Engineer: The target is a ribosome hibernation promoting factor from Bdellovibrionota: MKLNISYHHLESTPSIDEKVREKADHLKKYFDGNVDVNWVCSVDGKRHKSEVNVHAGHFNFHAEAEDDNLYKTLDEVLHKMERQLRKKNEQVKDKIHRS

The starting design is an 88-residue minibinder: MESIFYEQQKRRIRSMIARARAGPPRSEGERERQRRSASSVVQFSEQRAENYEEQAEEDPERAEEAREKARIMREDARELRELLGLPQ

Here is the predicted structure of the unmutated complex.
Amino acid sequence: MKLNISYHHLESTPSIDEKVREKADHLKKYFDGNVDVNWVCSVDGKRHKSEVNVHAGHFNFHAEAEDDNLYKTLDEVLHKMERQLRKKNEQVKDKIHRS
Amino acid sequence: MESIFYEQQKRRIRSMIARARAGPPRSEGERERQRRSASSVVQFSEQRAENYEEQAEEDPERAEEAREKARIMREDARELRELLGLPQ
Repeated sequence: MKLNISYHHLESTPSIDEKVREKADHLKKYFDGNVDVNWVCSVDGKRHKSEVNVHAGHFNFHAEAEDDNLYKTLDEVLHKMERQLRKKNEQVKDKIHRS
Repeated sequence: MESIFYEQQKRRIRSMIARARAGPPRSEGERERQRRSASSVVQFSEQRAENYEEQAEEDPERAEEAREKARIMREDARELRELLGLPQ
């Protein structure tokens, strides 16, 4: 898995970076090949947003979440992304065992 | 709050639309590269529109915003397909 993290109007800290990487790591289990993950954290006033793009083969997936709490955006966007990936895996890999 | 990825994709496809409107390709090689790149970007934009439509179903509070993003992605993809004669 190749992970790129970007921060807009928000300073990256080791704690934030580590937490984002921890959440993104959950996405590995949905793919058995190379996957590119782009995660953006941004802030405007009190509002935080996480946006995630996942590119695997010819598929792309996108989710976003907003909250006043940065760490909640990480959890929410991860859950939205996982829901999409679970649905797609059932549609595309019905006849292939899930790992 | 603005979506970074939405704005990036919108700029990307609209740049390709602008180039397509500027005039014919200068060579057959340039035409082939332009059509391949455009086909890829159109497909990406159509998949992105599907993502936004799914988000609208799952998040009623932001559904209107997500549907608007989907509409724009599909509209831009249609325009680029038409300008370059790409298959549907």

Where do they meet?

Analyst: The binder's N-terminus lies along the target's strands, with backbone hydrogen bonds to target Lys49 and Glu51. Its second helix crosses target Asn60 and His62 and reaches a target helix bearing Lys80, Arg83, Gln84 and Lys87. All structures and outcomes are computed rather than measured, with each effect judged by comparing predicted interfaces. Each mutant is made from, and compared with, the best design so far, called the template.

Engineer: Binder Ile4, in the first helix, rests against target His8 and Val40 and has a backbone bond to Glu51. What does Ile4Arg do?

Analyst: It ranks far worse, and no reliable placement emerges. A long, charged side chain probably suits this compact packing site poorly.

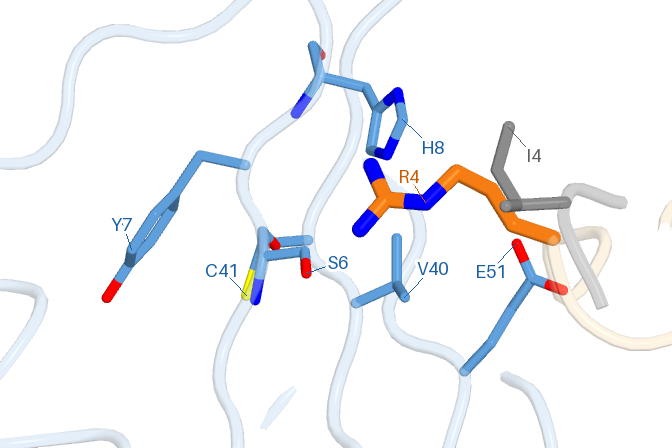
Ile4Arg laid onto the template's pose, with the old side chain gray, the new one orange and target residues, including His8, Val40 and Glu51, blue. The close-ups each come from a single predicted structure, whose polar contacts are dashed; only those that persist from model to model count as bonds in the text.

Engineer: Binder Met1 lies against target Ser42, Val43, Asp44, Arg47 and Lys49, while Glu58 in the second helix forms a salt bridge with target Arg83. How about Met1Glu + Glu58Asp?

Analyst: The modelled interface deteriorates sharply, leaving the pose uncertain. Repulsion from target Asp44 or a shorter reach toward Arg83 could contribute, but this pair cannot separate them.

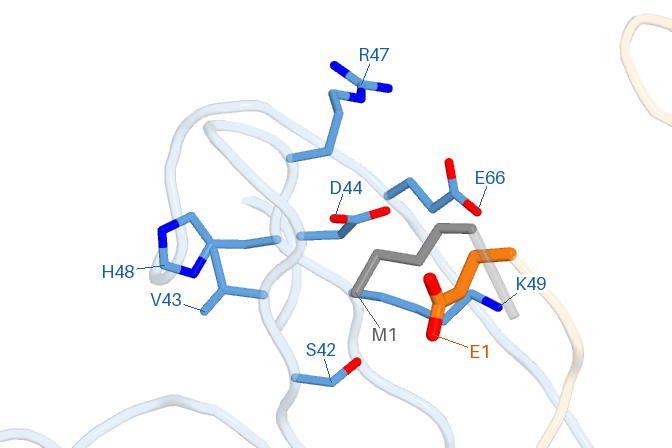
Met1Glu with target Ser42, Val43, Asp44, Arg47 and Lys49.

Engineer: Phe5, in the binder's first helix, touches target Asn38, Val40, Glu51, Val52, Asn53 and His62. And Phe5Ile?

Analyst: It ranks about the same, so the template stays. Isoleucine loses target Asn38 and Val52 but keeps the rest, suggesting that an aromatic ring is not essential here.

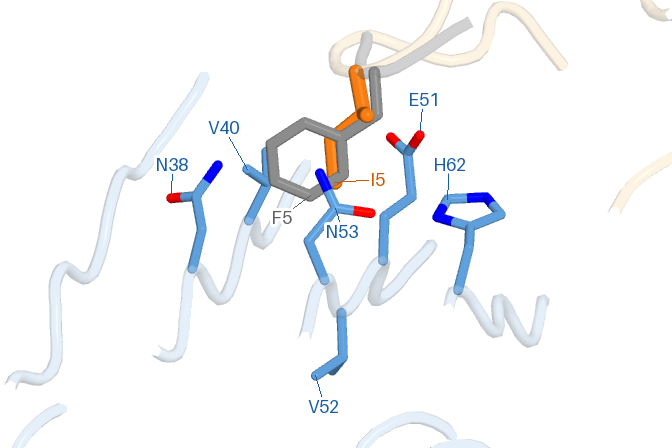
Phe5Ile with target Asn38, Val40, Glu51, Asn53 and His62.

Engineer: In the binder's second helix, Glu28 has no lasting target contact, and Gln55 hydrogen-bonds to the backbone of target His62. What about Glu28Pro + Gln55Asn?

Analyst: This ranks better and becomes the template. Asn55 bonds to the backbone of both target His62 and Glu64 and touches Ala63. The shorter amide may fit the strand more closely, though the proline could contribute indirectly.

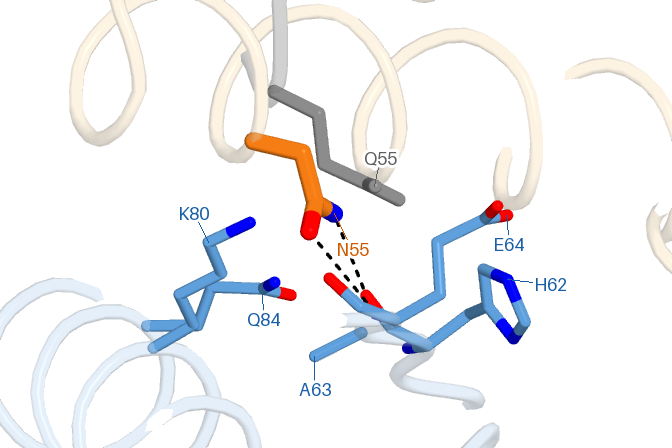
Gln55Asn with target His62, Ala63 and Glu64.

Engineer: Binder Met1 now also touches target Glu66, and Gln47 in the second helix hydrogen-bonds to target His58 and Asn60. How does Met1His + Gln47His fare?

Analyst: It is predicted to diminish binding. His1 keeps methionine's contacts and adds a bond to the backbone of target Arg47, but His47 only grazes its former partners. The lost glutamine bonds are the likelier cause, although neither substitution is isolated.

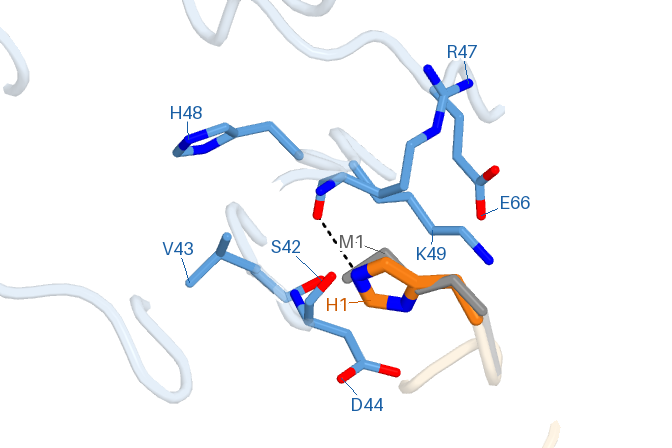
Met1His with target Ser42, Asp44, Arg47, Lys49 and Glu66.

Engineer: Binder Asn51, in the second helix, bonds to the backbone of target Asn60 and His62 and touches Phe61. What happens with Asn51Ser?

Analyst: The modelled interface improves, and Ser51 is carried forward. It keeps the bond to target His62 and gains one to Gln84. A small hydroxyl side chain seems to fit well between the target's strand and helix.

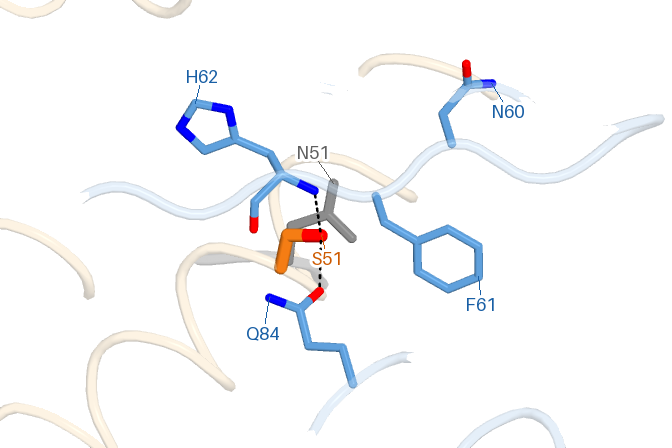
Asn51Ser with target Asn60, Phe61, His62 and Gln84.

Engineer: Binder Glu2 has a backbone bond to target Lys49, while binder Glu58 bonds to target His79 and pairs with Arg83. What of Glu2Asn + Glu58Tyr?

Analyst: That mutant ranks worse. Asn2 keeps the backbone bond, and Tyr58 lies against target His79, Lys80 and Arg83, but the salt bridges from binder positions 57 and 58 disappear. Extra packing may not make up for lost charge pairing.

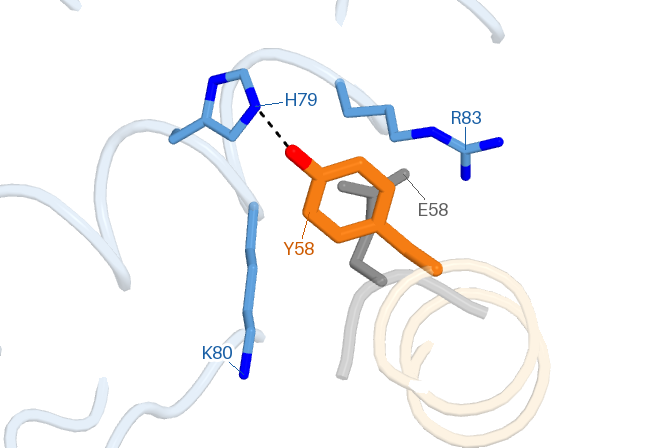
Glu58Tyr with target His79, Lys80 and Arg83.

Engineer: Tyr52, in the binder's second helix, leans on target His62. And Tyr52Phe?

Analyst: Predicted binding diminishes. The ring still meets target His62, while hydrogen bonds shift around binder Ser3 and Arg48. The contacts do not clearly explain why the hydroxyl matters.

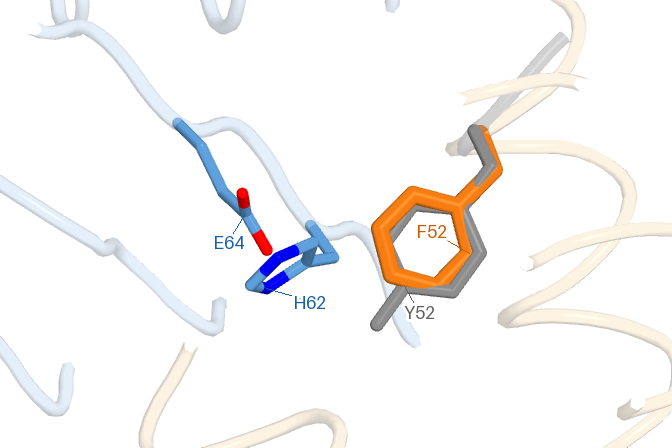
Tyr52Phe with target His62 and Glu64.

Engineer: Binder Ser51 links target His62 and Gln84. Arg62, in a binder loop, bonds to the backbone of target Glu66 but sits near the like-charged Arg47. What does Ser51Gln + Arg62Met give?

Analyst: A far worse ranking. Gln51 touches only target Phe61, Met62 rests on target Glu64, and binder Gln47 loses its bonds to the target backbone. Glutamine may be too long for the space, though losing the arginine could also matter.

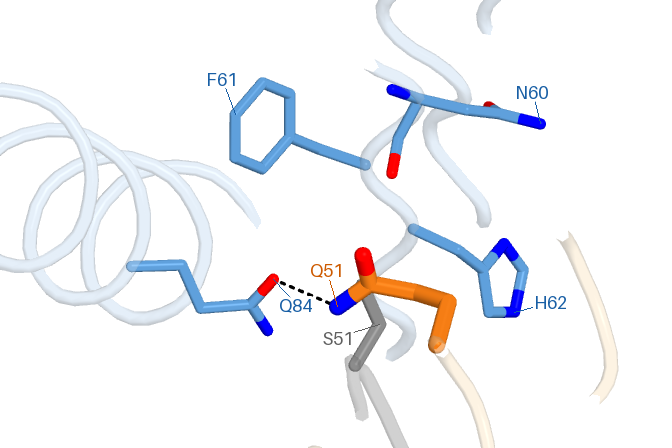
Ser51Gln with target Asn60, Phe61, His62 and Gln84.

Engineer: Binder Glu2 has its backbone bond to target Lys49, and Glu57 in the second helix pairs with target Arg83. How about Glu2Arg + Glu57Arg?

Analyst: The ranking is essentially unchanged, and the template stays. Arg2 makes only marginal contact, and Arg57 trades its salt bridge for a place near positive target Lys87. The contacts do not explain this tolerance.

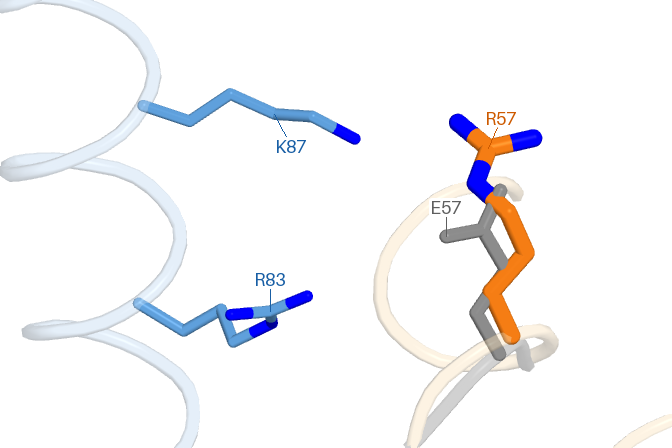
Glu57Arg with target Arg83 and Lys87.

Engineer: Phe44, in the binder's second helix, sits against target Asn60. What does Phe44Val do?

Analyst: It is predicted to boost binding and joins the template. Val44 hardly reaches target Asn60, but binder Ser3 gains a bond to target Glu64, and binder Ile4 regains target Val40. Removing bulk may let the rest of the interface settle.

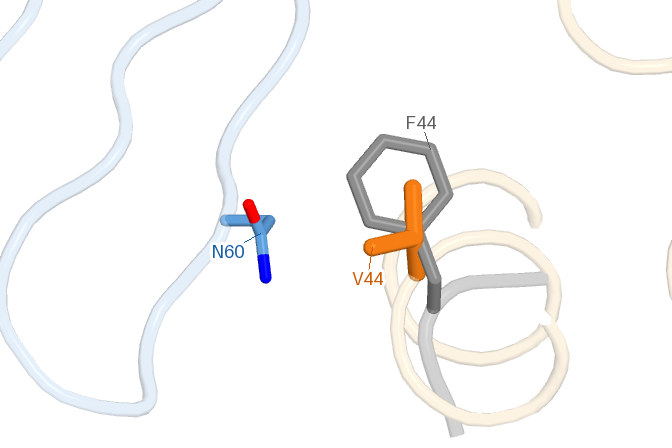
Phe44Val with target Asn60.

Engineer: Binder Ile4 contacts target His8 and Val40, while Asn55 now only brushes the target around His62 and Gln84. What about Ile4Thr + Asn55His?

Analyst: The modelled interface deteriorates greatly. Thr4 adds a bond to target Glu51 but loses isoleucine's packing. His55 bonds to target His62 and touches Ala63, while binder Glu54 and Glu57 lose contacts with the target helix. Lost hydrophobic contact, added bulk or both could be responsible.

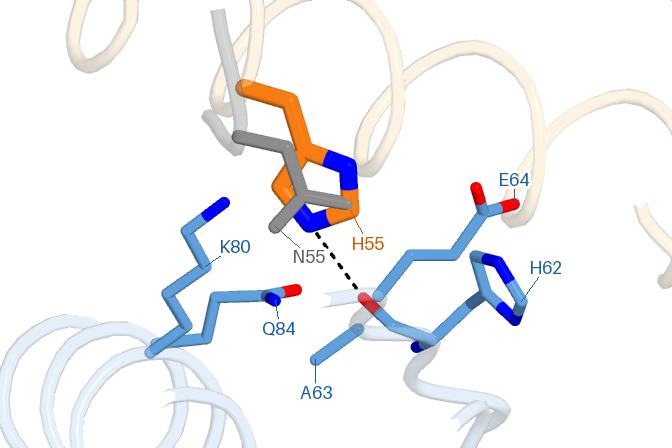
Asn55His with target His62, Ala63, Glu64 and Gln84.

Engineer: Arg48, in the binder's second helix, lies against target His62. And Arg48Tyr?

Analyst: It ranks worse. Tyr48 keeps that contact and bonds to target Asn53, and binder Tyr52 gains bonds too, so the contacts offer no clear reason.

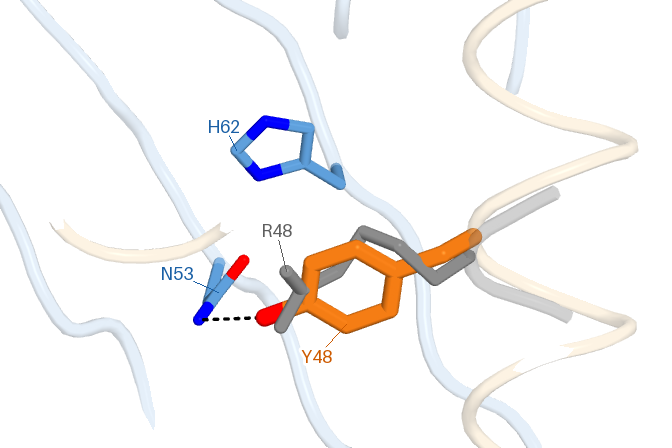
Arg48Tyr with target Asn53 and His62.

Engineer: Binder Asn55 lightly touches target His62, Ala63, Glu64, Lys80 and Gln84. How does Asn55Val compare?

Analyst: Predicted binding diminishes steeply. Val55 has no persistent contact, and binder Glu54 loses target Arg83 and Gln84. A branched, nonpolar side chain cannot hydrogen-bond to the strand and may disturb how the helix sits.

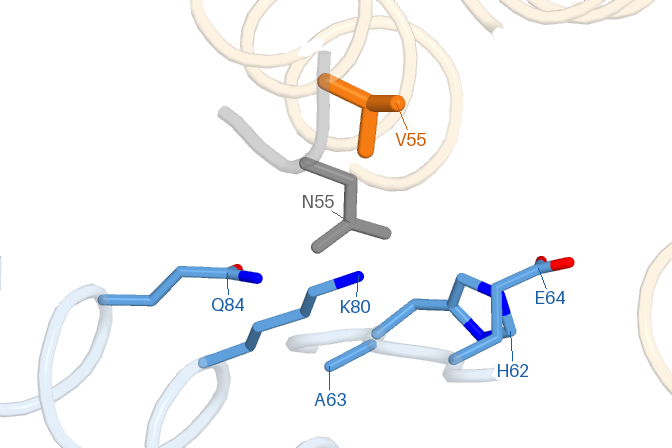
Asn55Val with target His62, Ala63, Glu64, Lys80 and Gln84.

Engineer: Binder Arg48 touches target His62, and binder Glu58 pairs with target Arg83. What follows from Arg48Asn + Glu58Asn?

Analyst: The modelled interface deteriorates. Asn48 scarcely reaches target His62. Asn58 hydrogen-bonds to target Arg83, but that arginine's salt bridges to binder positions 54, 57 and 58 all vanish. Lost charge pairing is a plausible cause, alongside lost packing.

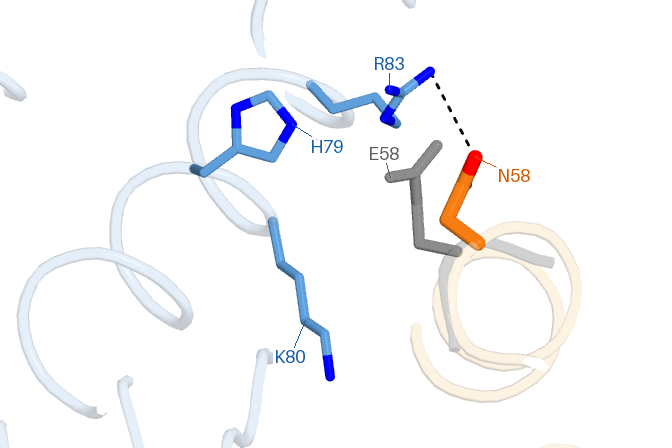
Glu58Asn with target His79, Lys80 and Arg83.

Engineer: Tyr6, in the binder's first helix, just grazes target Glu51. What about Tyr6Trp?

Analyst: It ranks about level and is not kept. Trp6 is equally peripheral, which probably explains the tolerance, although some N-terminal contacts drop away.

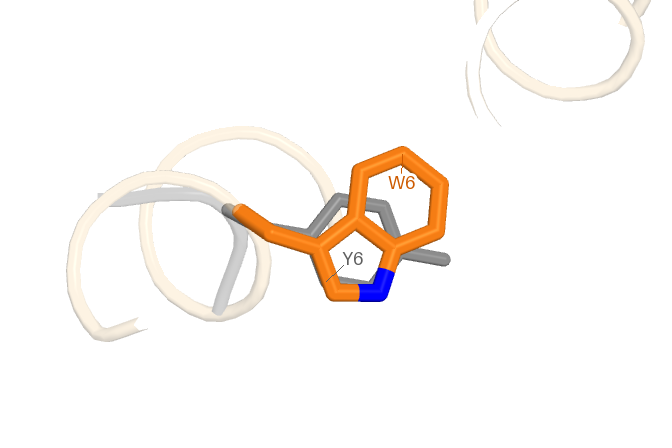
Tyr6Trp, with no target residue close enough to be drawn.

Engineer: Binder Met1 rests on target Ser42, Val43, Asp44, Arg47 and Lys49. What does Met1Glu do alone?

Analyst: It ranks worse. Glu1 loses that packing and sits near negative target Asp44, and the backbone bonds to target Lys49 disappear. Repulsion and lost packing probably loosen the binder's N-terminus.

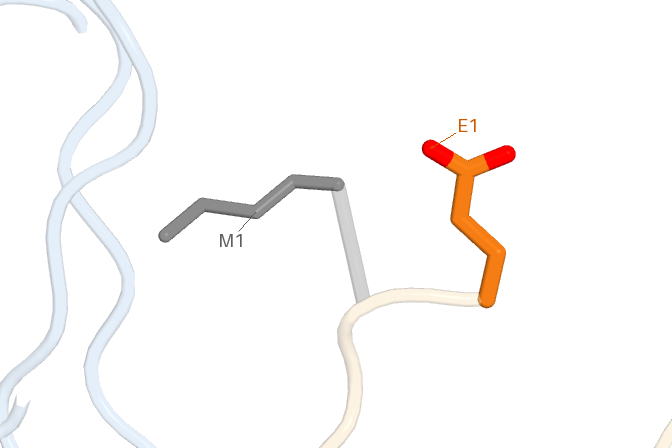
Met1Glu, with the old binder laid onto the new pose and no target residue close enough to be drawn.

Engineer: Which design is best overall?

Analyst: The template carrying Glu28Pro + Phe44Val + Asn51Ser + Gln55Asn ranks far better than the start and has a confidently predicted interface. Its sequence is: MESIFYEQQKRRIRSMIARARAGPPRSPGERERQRRSASSVVQVSEQRAESYEENAEEDPERAEEAREKARIMREDARELRELLGLPQ

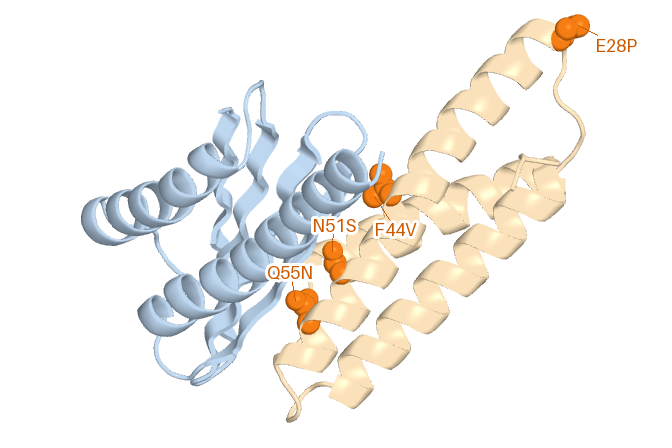
The final complex, with the target pale blue, the binder pale orange and side chains that differ from the start as orange spheres.

Engineer: What does this target want from a binder?

Analyst: The predictions favor an N-terminus with backbone bonds to target Lys49 and Glu51, supported by hydrophobic side chains: binder Met1, Ile4, and phenylalanine or isoleucine at 5.

Along the target strand around His62, they favor binder Gln47 and a small Ser51 for hydrogen bonding, Arg48 and Tyr52 for packing, asparagine at 55, and valine over phenylalanine at 44. Binder Glu54, Glu57, Glu58 and Asp59 complement target Lys80, Arg83 and Lys87, though Glu57 appears dispensable.

They argue against arginine at binder position 4, glutamate at 1, valine at 55, tyrosine at 48 and phenylalanine at 52. Less certainly, since the evidence comes from paired substitutions, they discourage threonine at 4, histidine at 47, a longer side chain at 51 and removing the charge at 58.